The target is a Nudix hydrolase domain-containing protein from Actinomycetes.

Target sequence: MKERVRAVLVTPNDTTLVIKRVRPGIDPYWVIVGGGVEESDATREEALLREVREEIAGDAEIVRLFHETENAKGEKEYFYLARIDTWDFDRRTGPEFARTDRGEYILEEVPLTAEAIANLNLLPREISTVLRQALDRGSLLAV

Starting minibinder sequence: MPFDGMNIEELREFIRSVAREGFAASRQDDRNGGRKSPRTIELLALLKAADARLREMRREARARQ

Predicted complex (target, then binder):
Amino acid sequence: MKERVRAVLVTPNDTTLVIKRVRPGIDPYWVIVGGGVEESDATREEALLREVREEIAGDAEIVRLFHETENAKGEKEYFYLARIDTWDFDRRTGPEFARTDRGEYILEEVPLTAEAIANLNLLPREISTVLRQALDRGSLLAV
Amino acid sequence: MPFDGMNIEELREFIRSVAREGFAASRQDDRNGGRKSPRTIELLALLKAADARLREMRREARARQ
Repeated sequence: MKERVRAVLVTPNDTTLVIKRVRPGIDPYWVIVGGGVEESDATREEALLREVREEIAGDAEIVRLFHETENAKGEKEYFYLARIDTWDFDRRTGPEFARTDRGEYILEEVPLTAEAIANLNLLPREISTVLRQALDRGSLLAV
Repeated sequence: MPFDGMNIEELREFIRSVAREGFAASRQDDRNGGRKSPRTIELLALLKAADARLREMRREARARQ
């Protein structure tokens, strides 16, 4: 079974970092930073930290695993809450990362509020619901 | 820069405001065919500069302790 890890990244500004996908013929959608666990990763947590370093040149501090799900391909997805102090917008907004055969990947910083999350087409939709509920209850950032 | 003279808390609030405005501008661009407008490009550059300034100020504050 293939595994994927995703980081809900919380900045010092009470914002979060998300990846906007822009592909021809498809409405824009947003995903959370992350990717597949590789054989070279010792743990899911190390895979997560590697993905954050590779995609946005960031050093994250994992707070906790807060959600698990299975995607349409039958892959397990593990969602972590993580703090992040530094990242590089040019990794996902620079010309060399903005254009791929699979479309554009754009790093965006958005307010970490239920309203802002609700205004994203954030995929998978389950994570949008879970995040908004936690933000409405004040439980996500209490940790 | 518009954030010259701000303390850390003021800069954090400024960054949240720019992020909100940038998100709104980006959503408007999506409605207008997806091309980044000059306003969105300006807000993204401002956000990048403000985040960099905040990190610099935090380093300076730690060095004084």

Nothing here has been measured in the lab; all structures and effects on binding are computed predictions.

## Candidate 1

Q: What are the binder replacements Phe23 to Ile and Arg58 to His likely to do to binding?

A: Likely diminish it greatly, so the starting design remains the current lead. Phe23, on the binder's first helix, rests against target Val110, Asn119 and Leu120. Arg58, on the second, meets target Pro12 and forms a salt bridge with Asp85. The candidate has no reliable modelled position, and either replacement could be responsible.

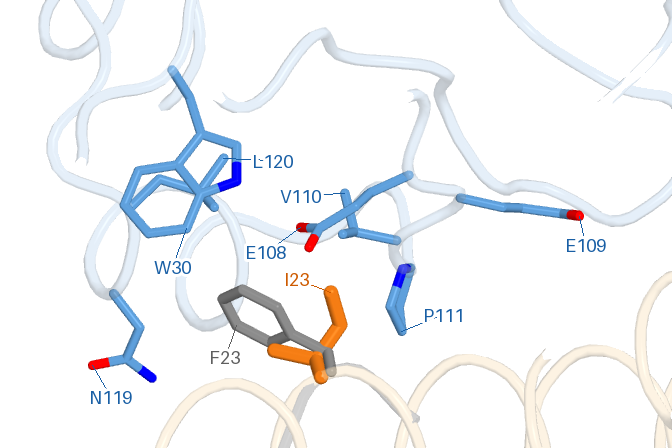
Phe23 to Ile near target Val110 and Leu120, with the old side chain gray, the new one orange and target residues blue. Here and below, any dashes link polar atoms that lie close in one sampled model; the description keeps to bonds found in a majority of the models.

## Candidate 2

Q: Would swapping the current lead for a variant with Ala19 to Asn, Asp30 to Arg and Lys36 to Pro improve our hit?

A: No, a large predicted setback. Binder Asp30 pairs with target Lys20, which a positively charged arginine would plausibly repel. Binder Ala19 and loop residue Lys36 only graze the target, but their replacements may also contribute.

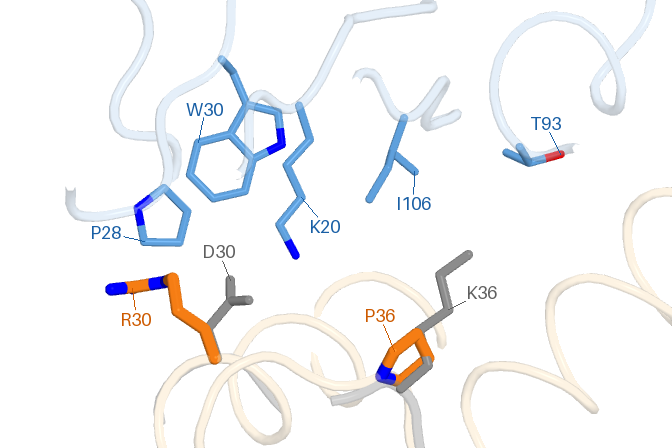
Asp30 to Arg and Lys36 to Pro, with target Lys20 and Ile106.

## Candidate 3

Q: What's the binding verdict on Arg12 to Asn, Ile15 to His and Lys48 to Phe?

A: Unfavorable: much weaker predicted binding. Binder Arg12 and Lys48 form salt bridges with target Asp14 and Asp90, while binder Ile15 touches target Asn13. Removing two positive charges from an acidic interface is a possible cause.

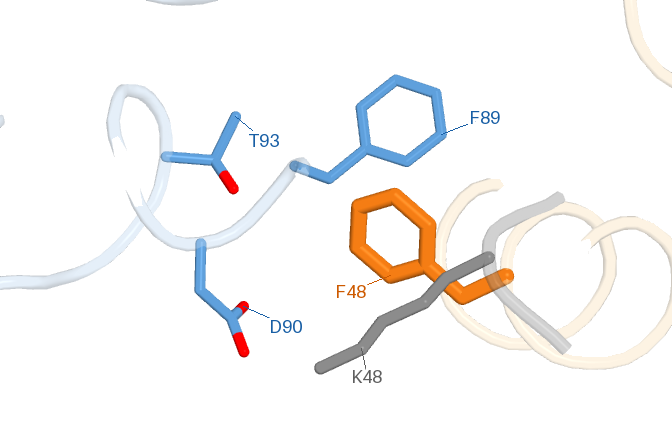
Lys48 to Phe beside target Phe89 and Asp90.

## Candidate 4

Q: Where does a variant with Ala19 to Thr and Phe23 to Gln stand relative to the current lead?

A: Far behind in predicted binding. Polar glutamine probably suits the target's hydrophobic Val110 and Leu120 less well than a phenyl ring, though its effect cannot be separated from the threonine's.

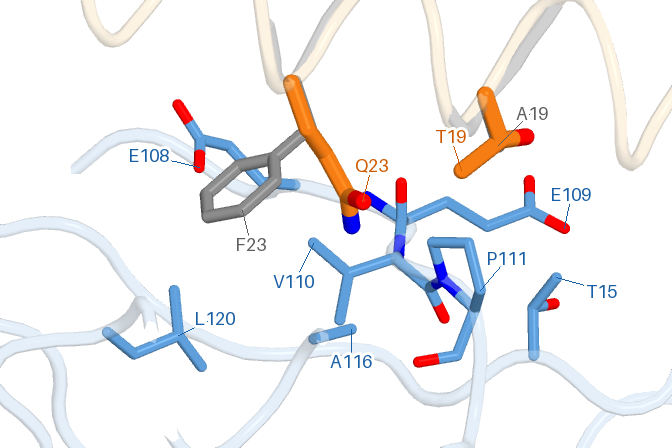
Phe23 to Gln and Ala19 to Thr, with target Val110, Pro111 and Leu120.

## Candidate 5

Q: Do Lys48 to Arg and Arg58 to Glu leave affinity intact?

A: No, predicted affinity drops sharply. Binder position 48 keeps its positive charge, but position 58 turns negative where it pairs with target Asp85. Repulsion there is plausible, although neither replacement is tested alone.

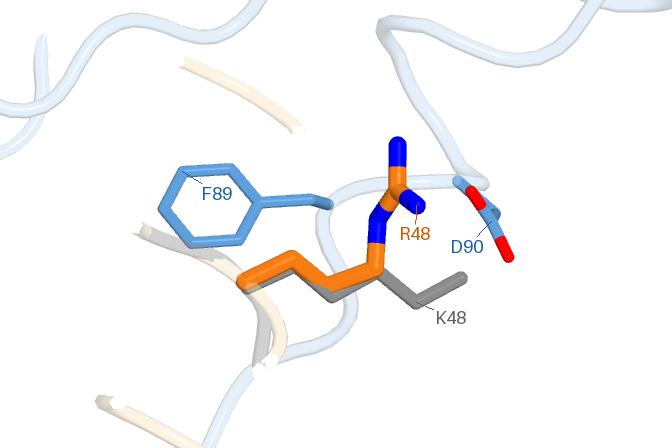
Lys48 to Arg beside target Phe89 and Asp90.

## Candidate 6

Q: What are Asp30 to Arg, Leu44 to Lys and Asp51 to Gln likely to do to binding?

A: Likely weaken it severely. The salt bridge to target Lys20 again loses its acidic partner. Binder Leu44 makes no lasting contact, while binder Asp51 hydrogen-bonds to target Asn13 and lies against Trp87, near the like-charged Glu109. The candidate cannot be placed reliably, so its new contacts are unknown.

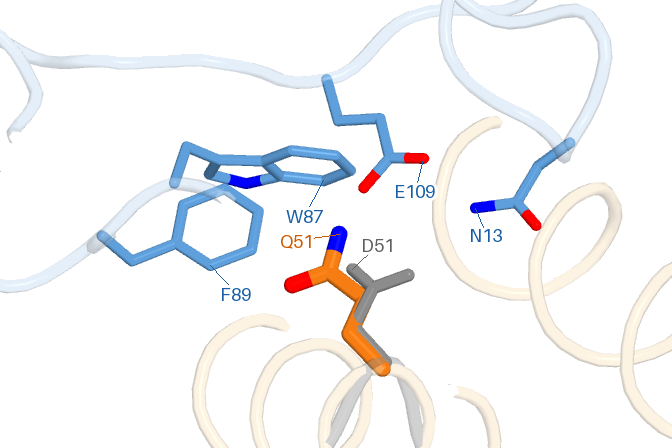
Asp51 to Gln among target Asn13, Trp87 and Glu109.

## Candidate 7

Q: Would adopting Ile15 to Ala and Thr40 to Ser improve our hit?

A: Yes, a predicted improvement, and both replacements enter the current lead. The smaller Ala15 only brushes target Asn13, and binder position 40 has no steady contact before or after. Binder Arg16 gains packing against target Asp14, but packing against target Phe89 and the salt bridge to Asp85 disappear. These contacts do not readily explain the gain.

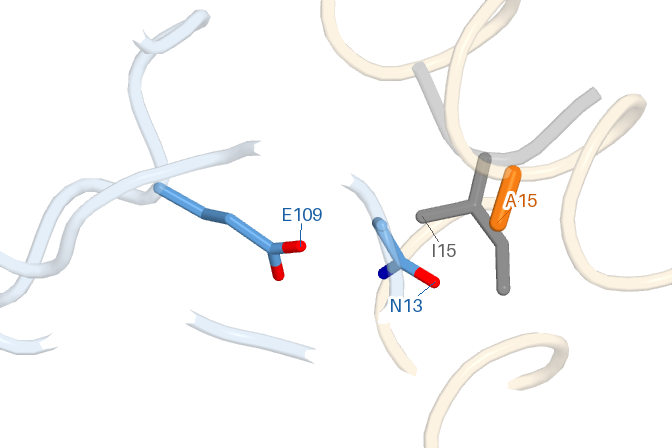
Ile15 to Ala near target Asn13 and Glu109.

## Candidate 8

Q: What's the binding verdict on Arg27 to Leu and Arg58 to Phe?

A: Unfavorable: far weaker computed binding. In the current lead, Arg27 lies along target Trp30 and Leu120 and pairs with Glu108, while binder Arg58 rests on target Pro12. Leucine is hydrophobic and cannot form that salt bridge, which may account for part of the loss.

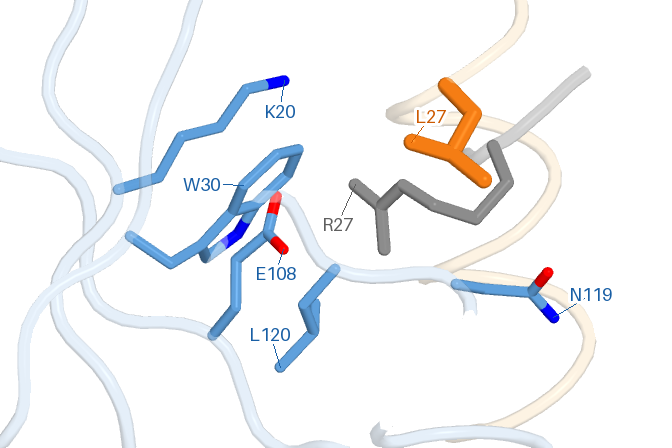
Arg27 to Leu with target Trp30, Glu108 and Leu120.

## Candidate 9

Q: Where do Ala15 to Ile, Asp30 to Glu and Asp51 to Gln put the binder relative to the current lead?

A: A long way behind, as modelled. The candidate restores bulk beside target Asn13 and lengthens the side chains facing target Lys20 and Trp87. Glutamate keeps the charge at binder position 30, so geometry may be at issue, but no single replacement can be blamed.

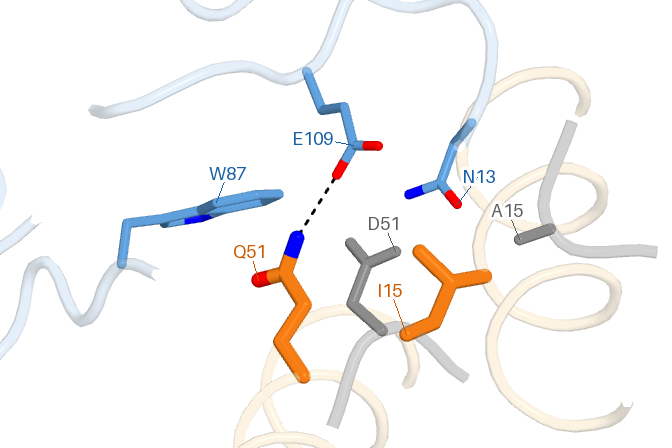
Asp51 to Gln and Ala15 to Ile, with target Asn13, Trp87 and Glu109.

## Candidate 10

Q: Do Arg12 to Ile and Phe23 to Trp leave affinity intact?

A: No, expected affinity falls steeply. Isoleucine cannot replace binder Arg12's salt bridge to target Asp14. Binder Phe23 nestles among target Val110, Pro111, Ala116, Asn119 and Leu120, where tryptophan may be too large.

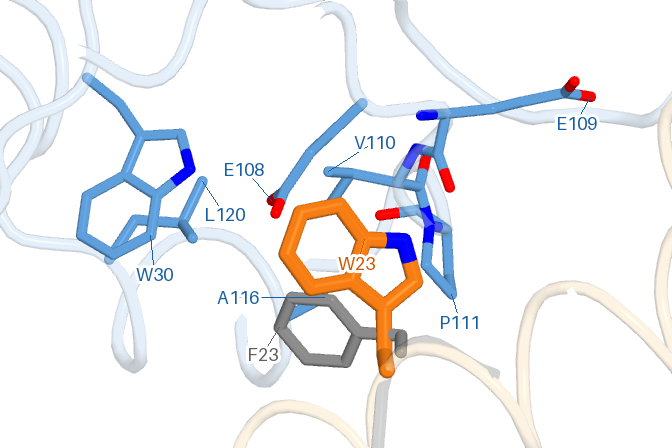
Phe23 to Trp among target Val110, Pro111, Ala116 and Leu120.

## Candidate 11

Q: What are Phe23 to Trp and Ser26 to Ile likely to do to binding?

A: Likely reduce it greatly. Binder Ser26 skims target Glu108, an unpromising neighbor for a hydrophobic side chain. A second loss with tryptophan also suggests that the larger ring fits poorly, without isolating it.

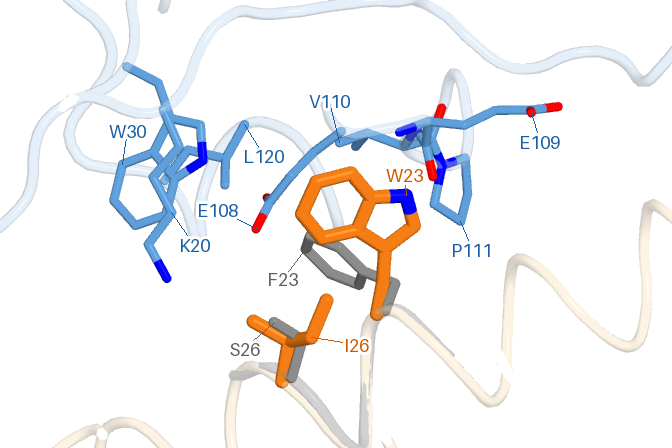
Phe23 to Trp and Ser26 to Ile, with target Glu108, Val110 and Leu120.

## Candidate 12

Q: Would swapping the current lead for the Arg58 to Phe variant improve our hit?

A: No, a major predicted setback. Binder Arg58 leans on target Pro12, and replacing it is enough here to leave the binding position uncertain. Aromatic rings often sit well against proline, so that contact alone does not explain the result.

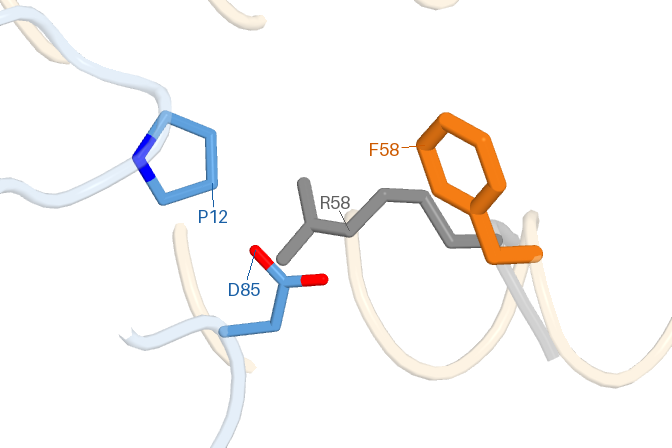
Arg58 to Phe beside target Pro12 and Asp85.

## Candidate 13

Q: What's the binding verdict on Ser40 to Thr?

A: Unfavorable: much weaker modelled binding. This undoes half of candidate 7 and shows that serine matters in the current lead. Binder Ser40 has no persistent target contact, so the effect may be indirect, perhaps through the shape of the second helix.

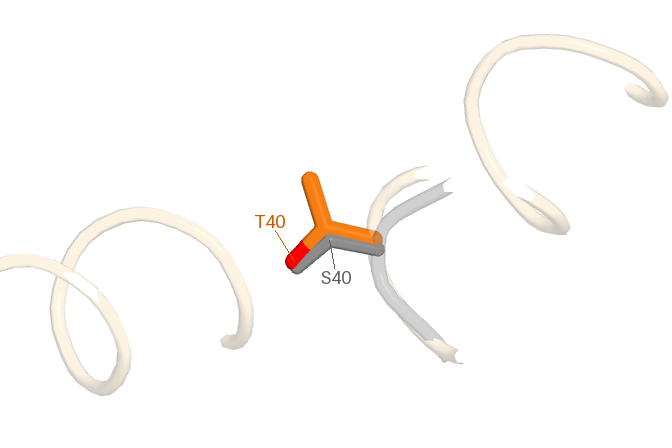
Ser40 to Thr, with no target residue close enough to draw.

## Candidate 14

Q: Where does the Asp51 to Thr variant stand relative to the current lead?

A: Far ahead in predicted binding, and it becomes the current lead. Threonine keeps the hydrogen bond to target Asn13, gives up packing against Trp87, and removes a negative charge beside Glu109. Elsewhere, binder Arg20 settles against target Pro111 and binder Arg58 loosens from target Pro12.

Relief of charge repulsion probably drives the gain. Glutamine also removes that charge in candidates 6 and 9, but it is longer and comes with other replacements.

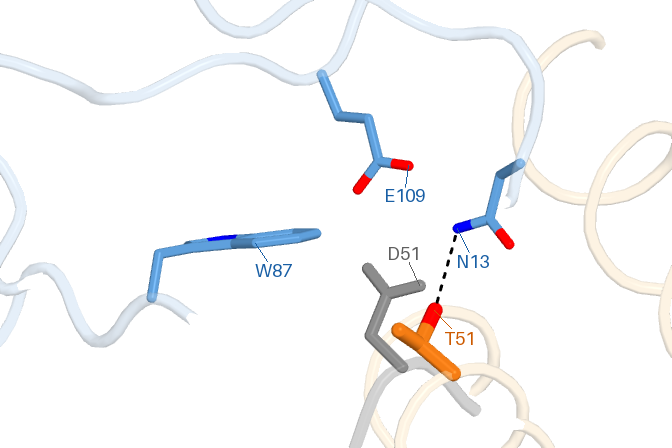
Asp51 to Thr among target Asn13, Trp87 and Glu109.

## Candidate 15

Q: Do Ala19 to Gln, Thr51 to Arg and Arg55 to Asn leave affinity intact?

A: No, computed affinity drops heavily. Binder Ala19 lightly touches target Thr15 and Pro111, and binder Thr51 bonds to target Asn13, so longer side chains may crowd both sites. Asparagine may also be too short to keep binder Arg55's hydrogen bond to the target's Asp85 backbone.

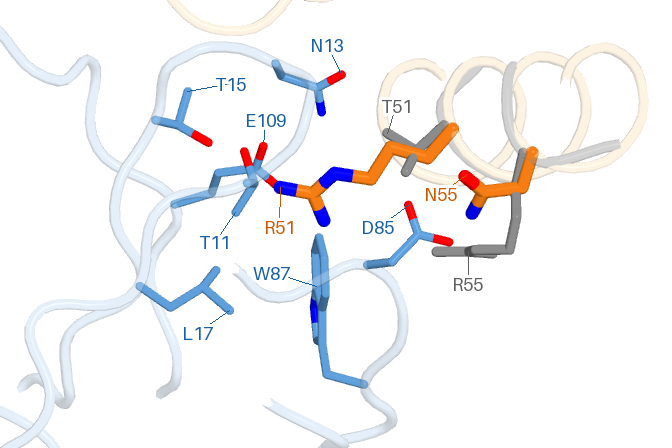
Thr51 to Arg and Arg55 to Asn, with target Asn13, Asp85 and Trp87.

## Candidate 16

Q: What are Arg20 to Lys, Phe23 to Gln and Arg55 to Tyr likely to do to binding?

A: Likely diminish it sharply. All three original residues supply packing: Arg20 against target Pro111, Phe23 against the hydrophobic patch, and Arg55 against target Thr86. Losing the phenyl ring at position 23 is again a suspect, though the other replacements may share responsibility.

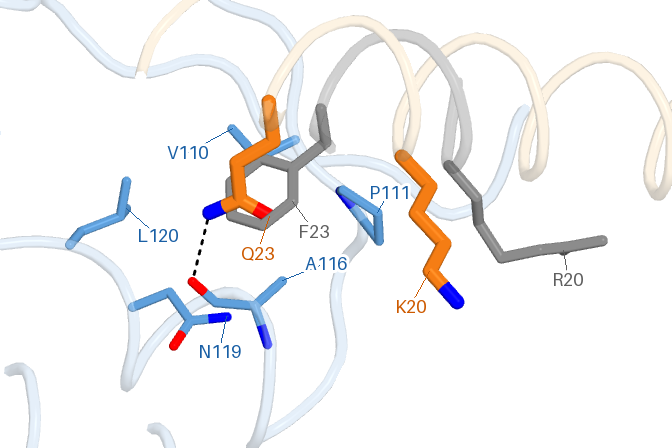
Phe23 to Gln and Arg20 to Lys, with target Val110, Pro111 and Leu120.

## Candidate 17

Q: Would adopting Ala24 to Leu, Thr51 to Asn and Arg58 to Phe improve our hit?

A: Yes, a predicted improvement, and all three are kept. Binder Asn51 retains the hydrogen bond to target Asn13, adds one to Glu109 and restores packing against Trp87. Its amide can donate a hydrogen bond where the similarly sized aspartate would be repelled. Binder Phe58 lies against target Pro12 and Asp85, while binder position 24 still makes no steady contact.

Elsewhere, binder Lys48 gains a salt bridge to target Asp90, binder Arg12 trades its bridge to target Asp14 for packing against Pro12, and binder Arg55 moves its hydrogen bond to the target's Trp87 backbone. No replacement earns sole credit, and since Phe58 fares badly in candidate 12, its effect apparently depends on its surroundings.

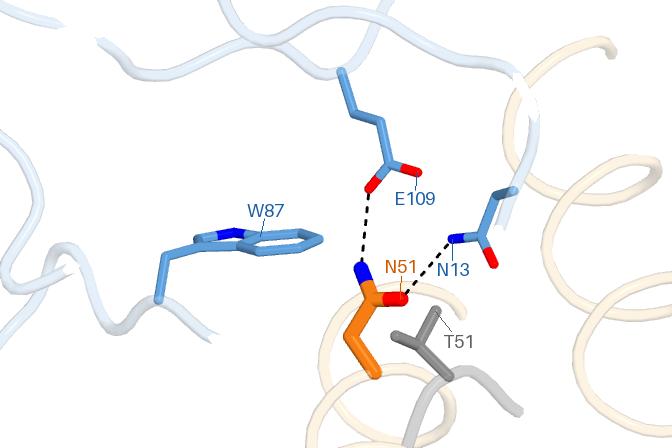
Thr51 to Asn among target Asn13, Trp87 and Glu109.

## What the predictions favor

Candidate 17 is the best design overall, with far better predicted binding than the start. It carries Ile15 to Ala, Ala24 to Leu, Thr40 to Ser, Asp51 to Asn and Arg58 to Phe.

Final sequence: MPFDGMNIEELREFARSVAREGFLASRQDDRNGGRKSPRSIELLALLKAANARLREMFREARARQ

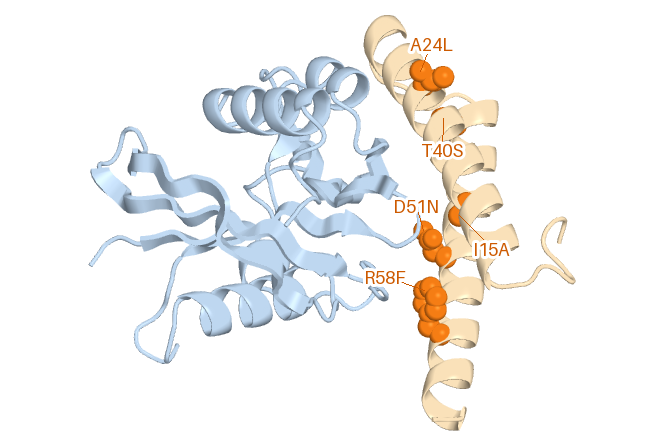
The whole final complex, with the target pale blue, the binder pale orange and side chains that differ from the start as orange spheres.

On the binder's first helix, the predictions favor Phe23 against the target's Val110, Pro111, Ala116 and Leu120. Complementary charges flank it, with binder Arg16, Arg27 and Asp30 pairing with target Asp14, Glu108 and Lys20 respectively, while binder Arg12 reaches the backbone of target Pro12.

On the second helix, the clearest preference is for a compact, neutral hydrogen-bonding side chain at position 51, either threonine or asparagine. Binder Lys48 and Arg55 supply a salt bridge and a backbone hydrogen bond. Serine is favored at position 40 despite lacking steady contact, and phenylalanine at 58 succeeds only alongside Leu24 and Asn51.

The predictions argue against a negative charge beside target Glu109. More tentatively, because those replacements come in groups, they also discourage replacing binder Phe23, putting long side chains at position 51, or reversing the charges in salt bridges.